# Fitting a minibinder to the strands and loops of a DUF7480 protein

A surface that mixes small polar side chains, exposed hydrophobic groups and scattered charges poses a chemical problem: a binder must cover the greasy parts without stranding the polar ones away from water. The target here, a DUF7480 domain-containing protein from Enterobacterales, offered such a surface to a helical minibinder of 87 residues.

Target sequence, possibly one domain of the protein: MEMTWKFFLLIIPFLTGCVMEHNAYRVADVTLKDSQPCISVDNDPTLNDGQAKLLTLSLSARDAKGQMQEVWKQDSFDNPTYTIQAGQCIPVKYPFKGDDEYSVAVITAQPTDKVSTKRLWSRNFKINELTPK

Starting binder: GPNILDFKSPEELFAYVQQFGDEAVDNLVKQADENPDDHEVLSSLIYLLLVLVFQKDGNAIKMYKKAKERGEGHRVAAVFEFVLRDQ

Predicted structure:
């Protein structure tokens, strides 16, 4: 085990340095537009002309016990149909409440190369703390 | 338990998980739950999970199950979906 582990550990730094995939995590932008949250992603090298497919969007809300619970999800991972555009609001039809705390998690990719182009974008937010877009 | 950000590399995180098993899994899941706005914590977790999956290490699934038992488990679940969905 330890000998095999050390051998694999020598390989891992090389792979990490070549692909730069340790930066697969991003902060989602959440702003206020027409009194509703506008969830978007910034431009990124994994976006092609500012575009990528939306694989999933998950929305969680903090409940009365202080725990985050998933309250809405669009799961298009196996058959993505929506193209996101950097800086534009992703459609989310959810009845947001002004005093509630939310967390959003968005997964995007180019479907032709999900492994290297996948990005996880997330942000915790409260509606009453958002700035206008 | 050790802070996830004090490990100098993904291989140190992997060694920690290999050496301490459930204790390490509990500690790392707890840190992800307690630091929902710390993007370095989530990035380190993503890299650890990629290594665990590449090595076919069962601790990846164990971390997922432990995360679901916690109130902030949604962040770890998002990381698992990100890492595991195409596997």
């Amino acid at each position: 085990m330890e000998m095999t582990w050390k051998f694999f550990l020598l390989i891992i730094p090389f792979l990490t340095g070549c692909v730069m995939e340790h930066n697969a995590y991003r902060v989602a932008d959440v702003t206020l537009k027409d009194s509703q949250p506008c969830i978007s992603v910034d431009n990124d090298p994994t976006l092609n002309d500012g575009q990528a497919k939306l694989l999933t969007l998950s929305l969680s809300a903090r409940d009365a016990k202080g725990q985050m619970q998933e309250v809405w999800k669009q799961d298009s991972f196996d058959n993505p149909t929506y193209t996101i555009q950097a800086g534009q609001c992703i459609p989310v039809k959810y009845p947001f409440k002004g005093d509630d705390e939310y967390s959003v998690a968005v997964i995007t990719a180019q479907p032709t190369d999900k492994v290297s182009t996948k990005r996880l974008w997330s942000r915790n937010f409260k509606i009453n703390e958002l700035t206008p877009k | 338990g050790p802070n996830i950000l004090d490990f100098k590399s993904p291989e140190e995180l992997f060694a920690y998980v290999q050496q301490f098993g459930d204790e390490a899994v509990d500690n790392l899941v707890k840190q992800a739950d307690e630091n929902p706005d710390d993007h370095e914590v989530l990035s380190s977790l993503i890299y650890l999970l990629l290594v665990l999956v590449f090595q076919k290490d069962g601790n990846a699934i164990k971390m997922y199950k432990k995360a679901k038992e916690r109130g902030e488990g949604h962040r770890v679940a998002a990381v698992f979906e990100f890492v595991l969905r195409d596997q």

Nothing here was measured; every structure and outcome is a computed prediction.

At the start, binder helix 3 lay against target Y25 and V27, while helix 5 crossed the neighboring strands and reached the loop bearing target F77 and D78. Each variant added swaps to the baseline, meaning the best design up to that point. Swaps always refer to binder residues.

## Helices 3 and 5 against the target

The first variant was A15->V/Y47->D/H74->F. Binder A15 had no lasting contact, Y47 grazed target M20, and H74 rested on target M68 and hydrogen-bonded to S103. In the model, these swaps seemed favorable to binding, and they entered the baseline.

The binder shifted, with D47 hydrogen-bonding to the backbone of target N23 and F74 covering target S58, S60, S103, V104 and A105. These mostly small residues may offer a ring a flat bed, though no swap could be credited alone.

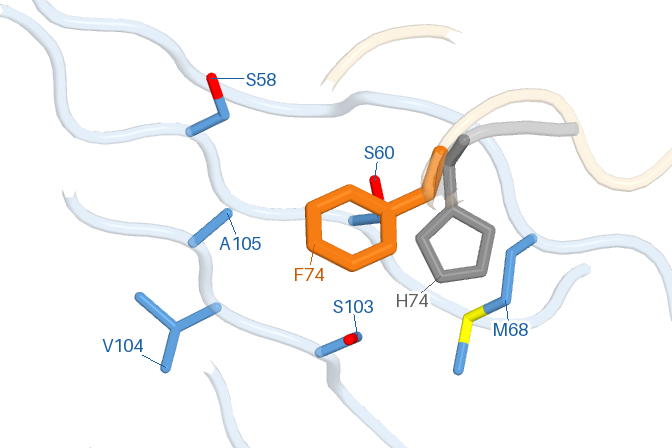
H74->F near target S58, S60, S103 and A105, with the old side chain gray, the new one orange and target residues blue. Only one of the repeated predictions is pictured each time, with dashes for its possible hydrogen bonds; the text counts only contacts that most of the models share.

In E11->W/H39->I/F82->I, binder E11 had touched target M20, and H39 had met target Y25 and V27. Binder F82 had sat in a pocket of target A24, I107, K118, R119 and L120. This binder was expected to bind far less avidly than the baseline. No reliable pose emerged, but branched isoleucine plausibly could not fill the ring's place.

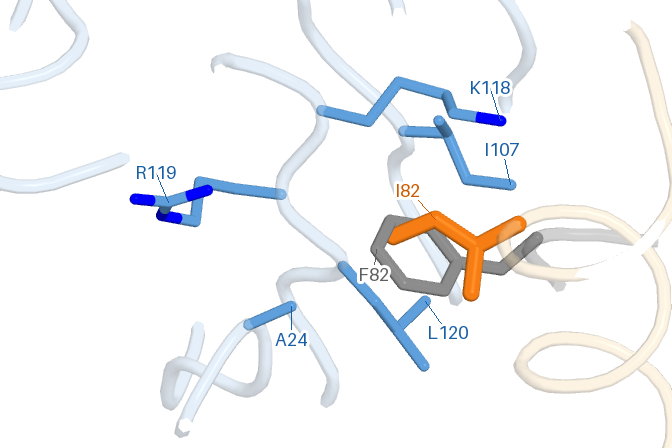
F82->I among target A24, I107, K118, R119 and L120.

F54->M/V83->N replaced residues that only brushed target V19 and K118, respectively. As a result, predicted affinity fell sharply, and the binder could not be placed with confidence. Such light contacts did not explain the loss.

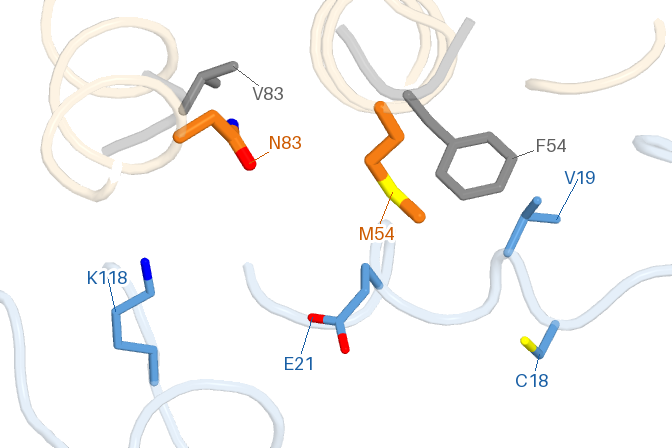
F54->M/V83->N near target C18, V19, E21 and K118.

## The pocket around target I107 and L120

R70->H/F82->Y changed an arginine that skimmed target Q67 and added a hydroxyl to the pocket ring. Think of the pair as a predicted downgrade to binding. Y82 kept the pocket contacts and added a hydrogen bond to the backbone of target K118, but binder H39 and S43 loosened their hold on target Y25, which may have outweighed that gain.

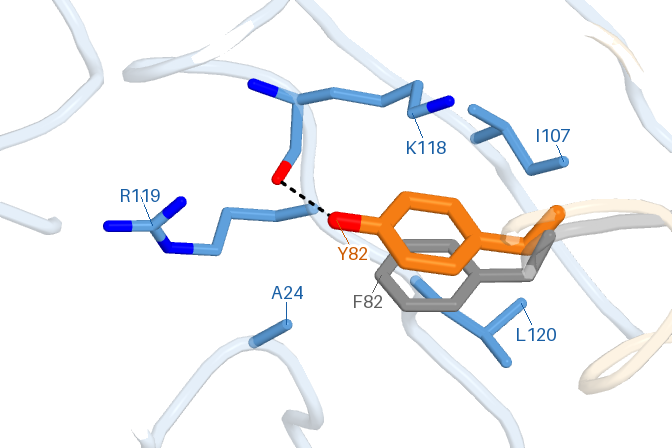
F82->Y beside target A24, I107, K118 and L120.

G73->F/F82->L altered a loop glycine with no steady contact, along with the same ring. The swaps appeared strongly unfavorable to modelled binding. The pose moved, and L82 reached only target I107, suggesting that hydrophobicity without the ring's breadth was insufficient.

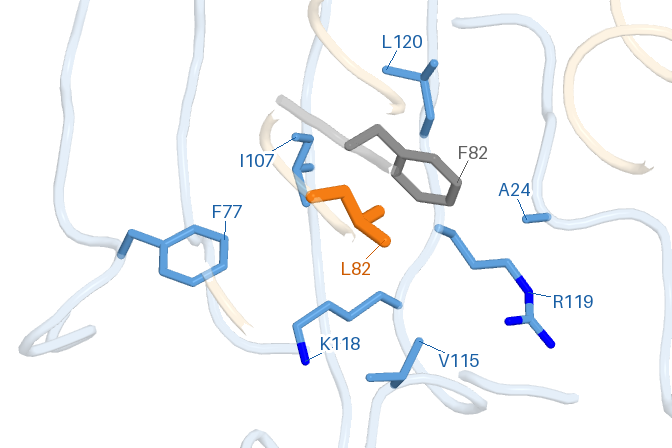
F82->L with target F77, I107, V115, K118 and L120.

## The target's H22 to V27 stretch and neighboring strands

In I46->V/F74->L, binder I46 had leaned on target Y25, and F74 had covered the serine-rich patch. The resulting binder was predicted to bind more avidly than the baseline and replaced it. V46 stayed on target Y25, while L74 moved to target M68, Q69 and E70. Leucine suits a methionine neighbor, but the contacts did not reveal which swap helped.

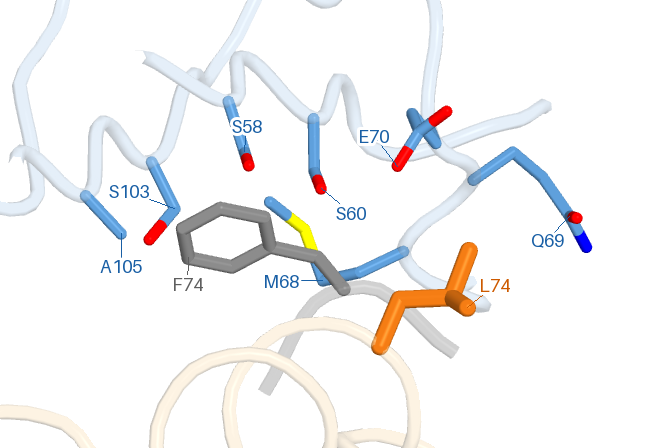
F74->L near target S60, M68, Q69, E70 and S103.

F14->M/D47->L changed a phenylalanine without steady contact and the aspartate that bonded to the backbone of target N23 and A24. With these swaps, computed affinity dropped steeply. L47 lay against target M20 in a shifted pose. A leucine side chain cannot hydrogen-bond, so a polar anchor was probably lost.

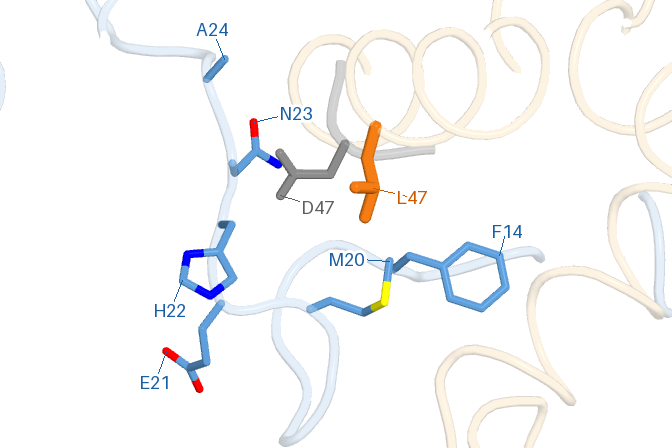
D47->L beside target M20, H22, N23 and A24.

Before H39->Y/D86->V, binder H39 had hydrogen-bonded to target Y25, and D86 had touched target F77 and paired with K114. This variant is best regarded as neutral for predicted binding, and the baseline stood. Y39 reached target R123 and the N124 backbone, and V86 met target K118, but binder R85 lost its salt bridge to target D78. Gains and losses may have cancelled.

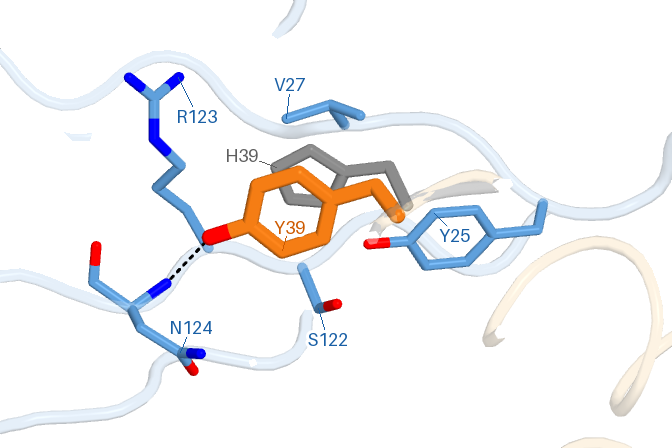
H39->Y with target Y25, V27, R123 and N124.

L74->F/F82->A exchanged the leucine on target M68 and the ring in the pocket. The combination looked highly unfavorable to binding in the prediction. F74 touched only target E70. A82 kept its backbone hydrogen bond but packed only against target I107 and L120, probably leaving the pocket underfilled.

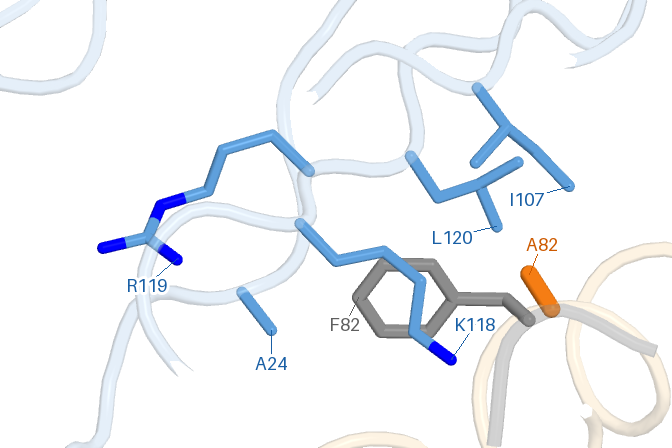
F82->A among target A24, I107, K118, R119 and L120.

In D33->V/D47->H, binder D33 had no stable partner, while D47 had held the backbone of target N23 and A24. This binder was expected to bind more tightly than the baseline, and both swaps were carried forward.

H47 hydrogen-bonded to the backbone of target E21 and A24 and rested on N23 and A24, while binder L74 settled onto target S58, L59 and S60. Histidine may suit this loop by combining polar atoms with a flat packing face, although an indirect effect of V33 could not be excluded.

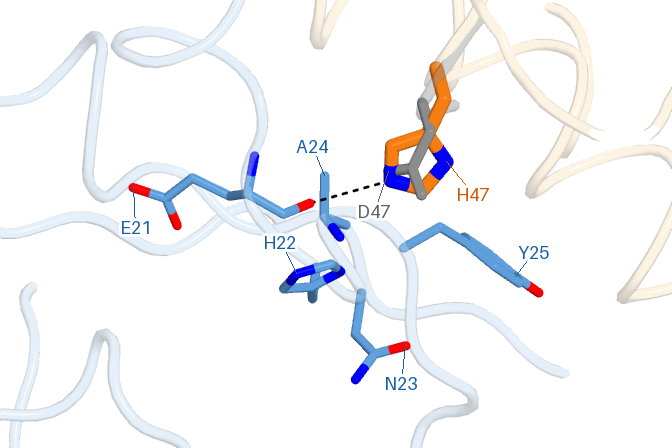
D47->H along target E21, H22, N23, A24 and Y25.

## Helix 5 across the sheet

R75->H/F82->W changed the pocket ring and an arginine that hydrogen-bonded to target Y25 and S122. As a result, predicted affinity decreased greatly. No trustworthy complex was obtained, so crowding by the larger tryptophan remained a conjecture.

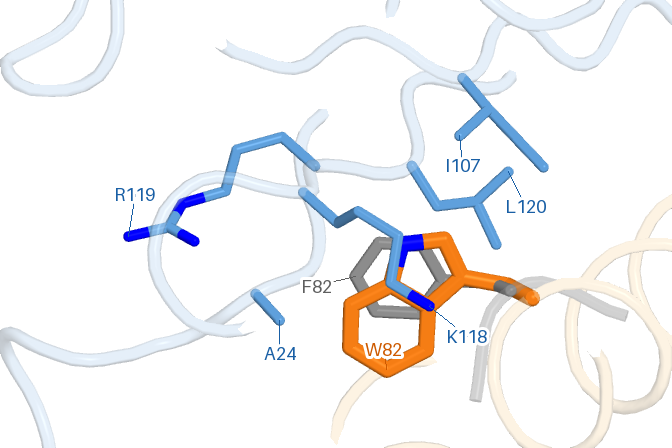
F82->W with target A24, I107, K118 and L120.

R75->K/V83->W/R85->F altered that arginine, the valine grazing target K118, and a second arginine that lay on target F77 and paired with D75 and D78. Consider the trio a major downgrade to computed binding. The pose was uncertain, but phenylalanine could not have preserved those salt bridges, a plausible part of the cost.

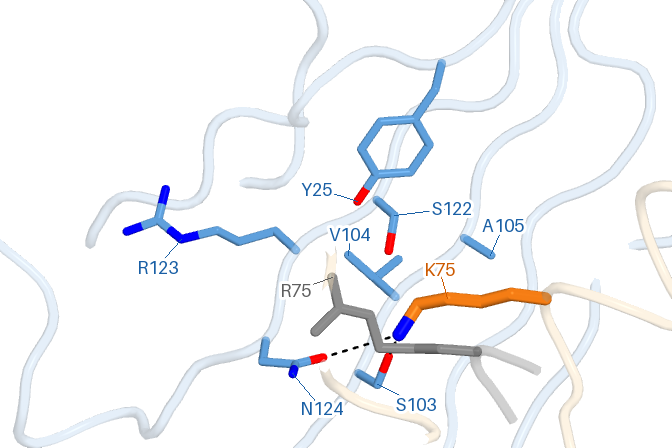
R75->K near target Y25, S103, S122 and R123.

In E11->D/F54->V/R75->A, binder E11 had touched target I12, F54 had brushed target L15, and R75 had bonded to target Y25 and S122. The swaps seemed inconsequential for modelled binding and were not kept. A75 merely skimmed target S103, so the arginine's hydrogen bonds were perhaps worth little, unless the other swaps compensated.

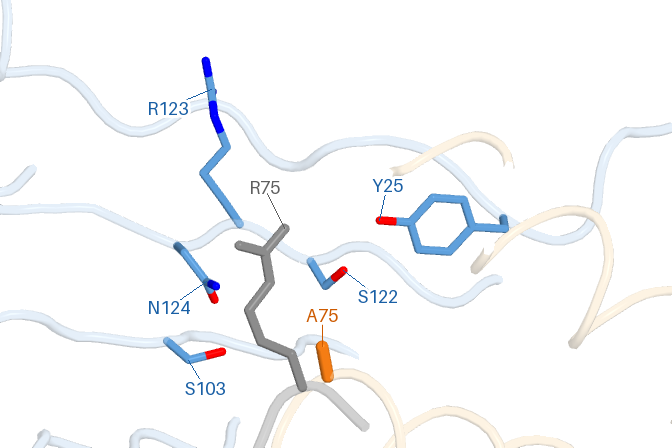
R75->A near target Y25, S103, S122 and N124.

H47->W/L74->Y enlarged both the histidine on the target's E21 to A24 loop and the leuc­ine on its serine-rich patch. The binder was predicted to bind much less avidly than the baseline. Y74 hydrogen-bonded to target S58, but W47 retained only packing against target N23. Losing the bonds to the loop backbone was a likely contributor.

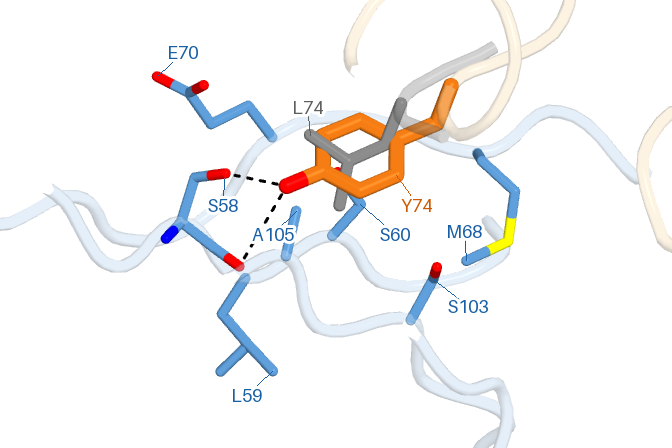
L74->Y over target S58, S60, M68, S103 and A105.

F54->D/R75->V/E81->P replaced the light contact with target L15, the arginine on target Y25 and S122, and a glutamate paired with target K73. Computed affinity fell heavily in consequence. Neither V75 nor P81 held a steady contact. Since losing R75 had been tolerated earlier, suspicion fell partly on proline, which removed a salt bridge and tends to disrupt helices.

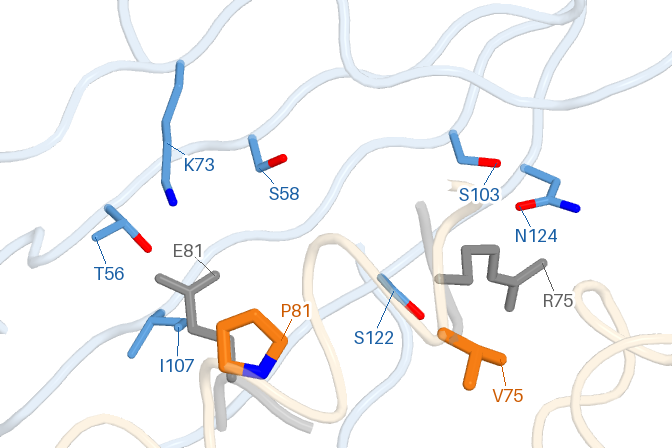
R75->V/E81->P with target K73, S103, I107 and S122.

E81->M/F82->Y changed the same partner of target K73 and the adjacent pocket ring. Think of it as a large downgrade in predicted binding. No dependable pose was found. Tyrosine had accompanied a milder loss before, so removing the charge may have added to the damage.

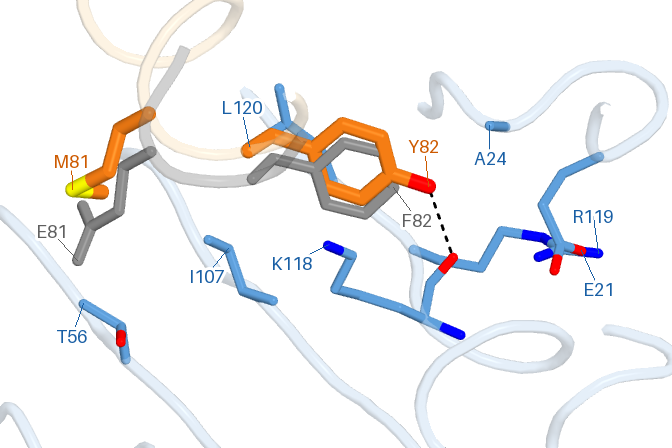
E81->M/F82->Y near target A24, T56, I107, K118 and L120.

## The acidic edge and the middle of the sheet

In H47->W/R85->Y, binder H47 had bonded to the backbone of target E21 and A24, and R85 had bridged target D75 and D78. The pair appeared very unfavorable to modelled binding. The binder's placement was unresolved, possibly because polar anchors on both helices were disturbed at once.

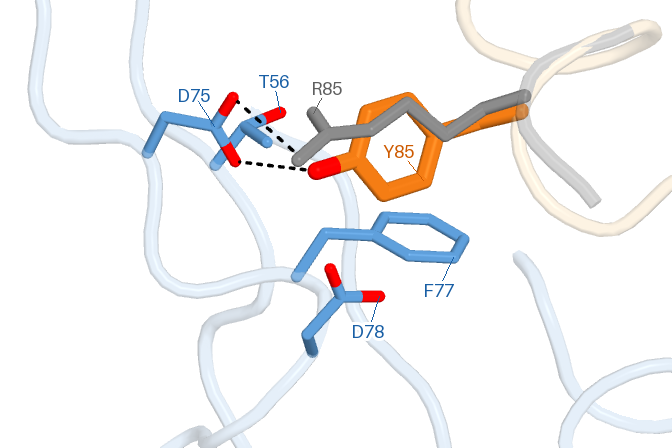
R85->Y beside target T56, D75, F77 and D78.

F54->W/R75->L/V79->M changed residues that had, respectively, grazed target L15, bonded to target Y25 and S122, and rested on target L120. This binder was expected to bind far more weakly than the baseline. W54 met target T16, L75 brushed S122, and M79 stayed on L120, but the pose shifted and binder H47 lost its bond to target A24. Added bulk may have displaced the helices.

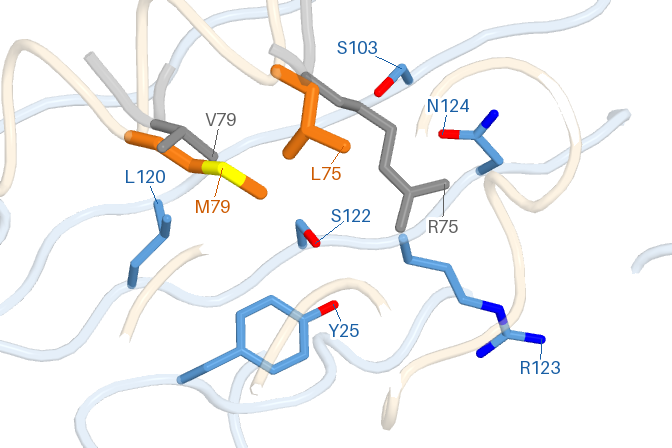
R75->L/V79->M with target Y25, S103, L120 and S122.

In H39->E/L74->F, binder H39 had hydrogen-bonded to target Y25 and touched V27, while L74 had covered target S58 to S60, S103 and V104. As a result of the swaps, predicted affinity increased, and both were kept.

E39 preserved the histidine's contacts, and F74 extended the leucine's footprint to target M68 and A105. Broader coverage may have helped, but the reverse swap had also been part of a gain, so the preference might depend on the surrounding swaps.

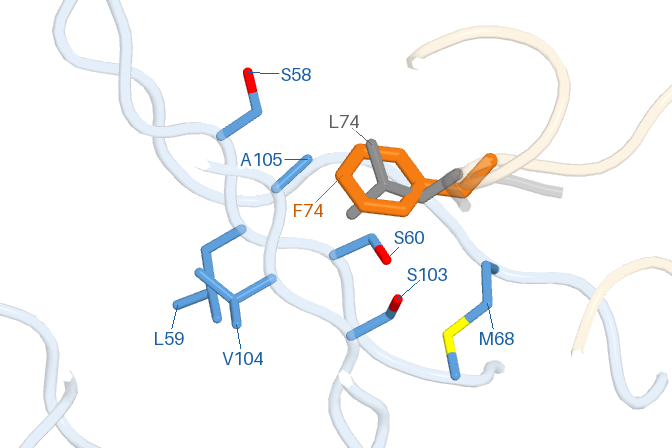
L74->F over target S58, L59, S60, M68, S103, V104 and A105.

## The whole interface

That last variant was the best overall and was predicted to bind far better than the start, in a confidently modelled complex. It carried A15->V/D33->V/H39->E/I46->V/Y47->H/H74->F.

Final binder: GPNILDFKSPEELFVYVQQFGDEAVDNLVKQAVENPDDEEVLSSLVHLLLVLVFQKDGNAIKMYKKAKERGEGFRVAAVFEFVLRDQ

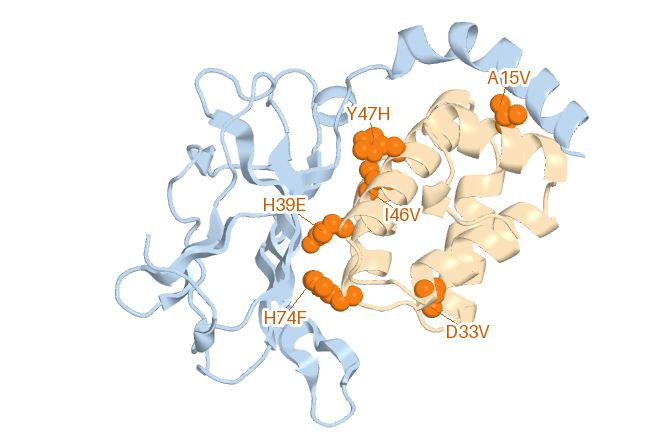
The final complex, with the target pale blue, the binder pale orange and side chains that differ from the start as orange spheres.

On binder helix 5, the predictions favored phenylalanine at 82, in the pocket around target I107 and L120. Every variant that replaced it fared worse, although each carried other swaps too. They also favored phenylalanine or leucine at 74, near the target's serine-rich patch and M68, and keeping E81 and R85 opposite target K73 and the D75 and D78 pair. Binder R75 appeared less essential than its contacts suggested.

On helix 3, the predictions favored a compact hydrogen-bonding residue at 47, histidine or aspartate, against the target's loop backbone. Around target Y25, they favored a hydrogen-bond partner at binder 39 and a modest aliphatic side chain at 46. They argued against resizing the ring at 82, leucine or tryptophan at 47, aromatic residues at 85 and proline within helix 5, and for caution with V83, whose replacements appeared only in variants with large predicted losses.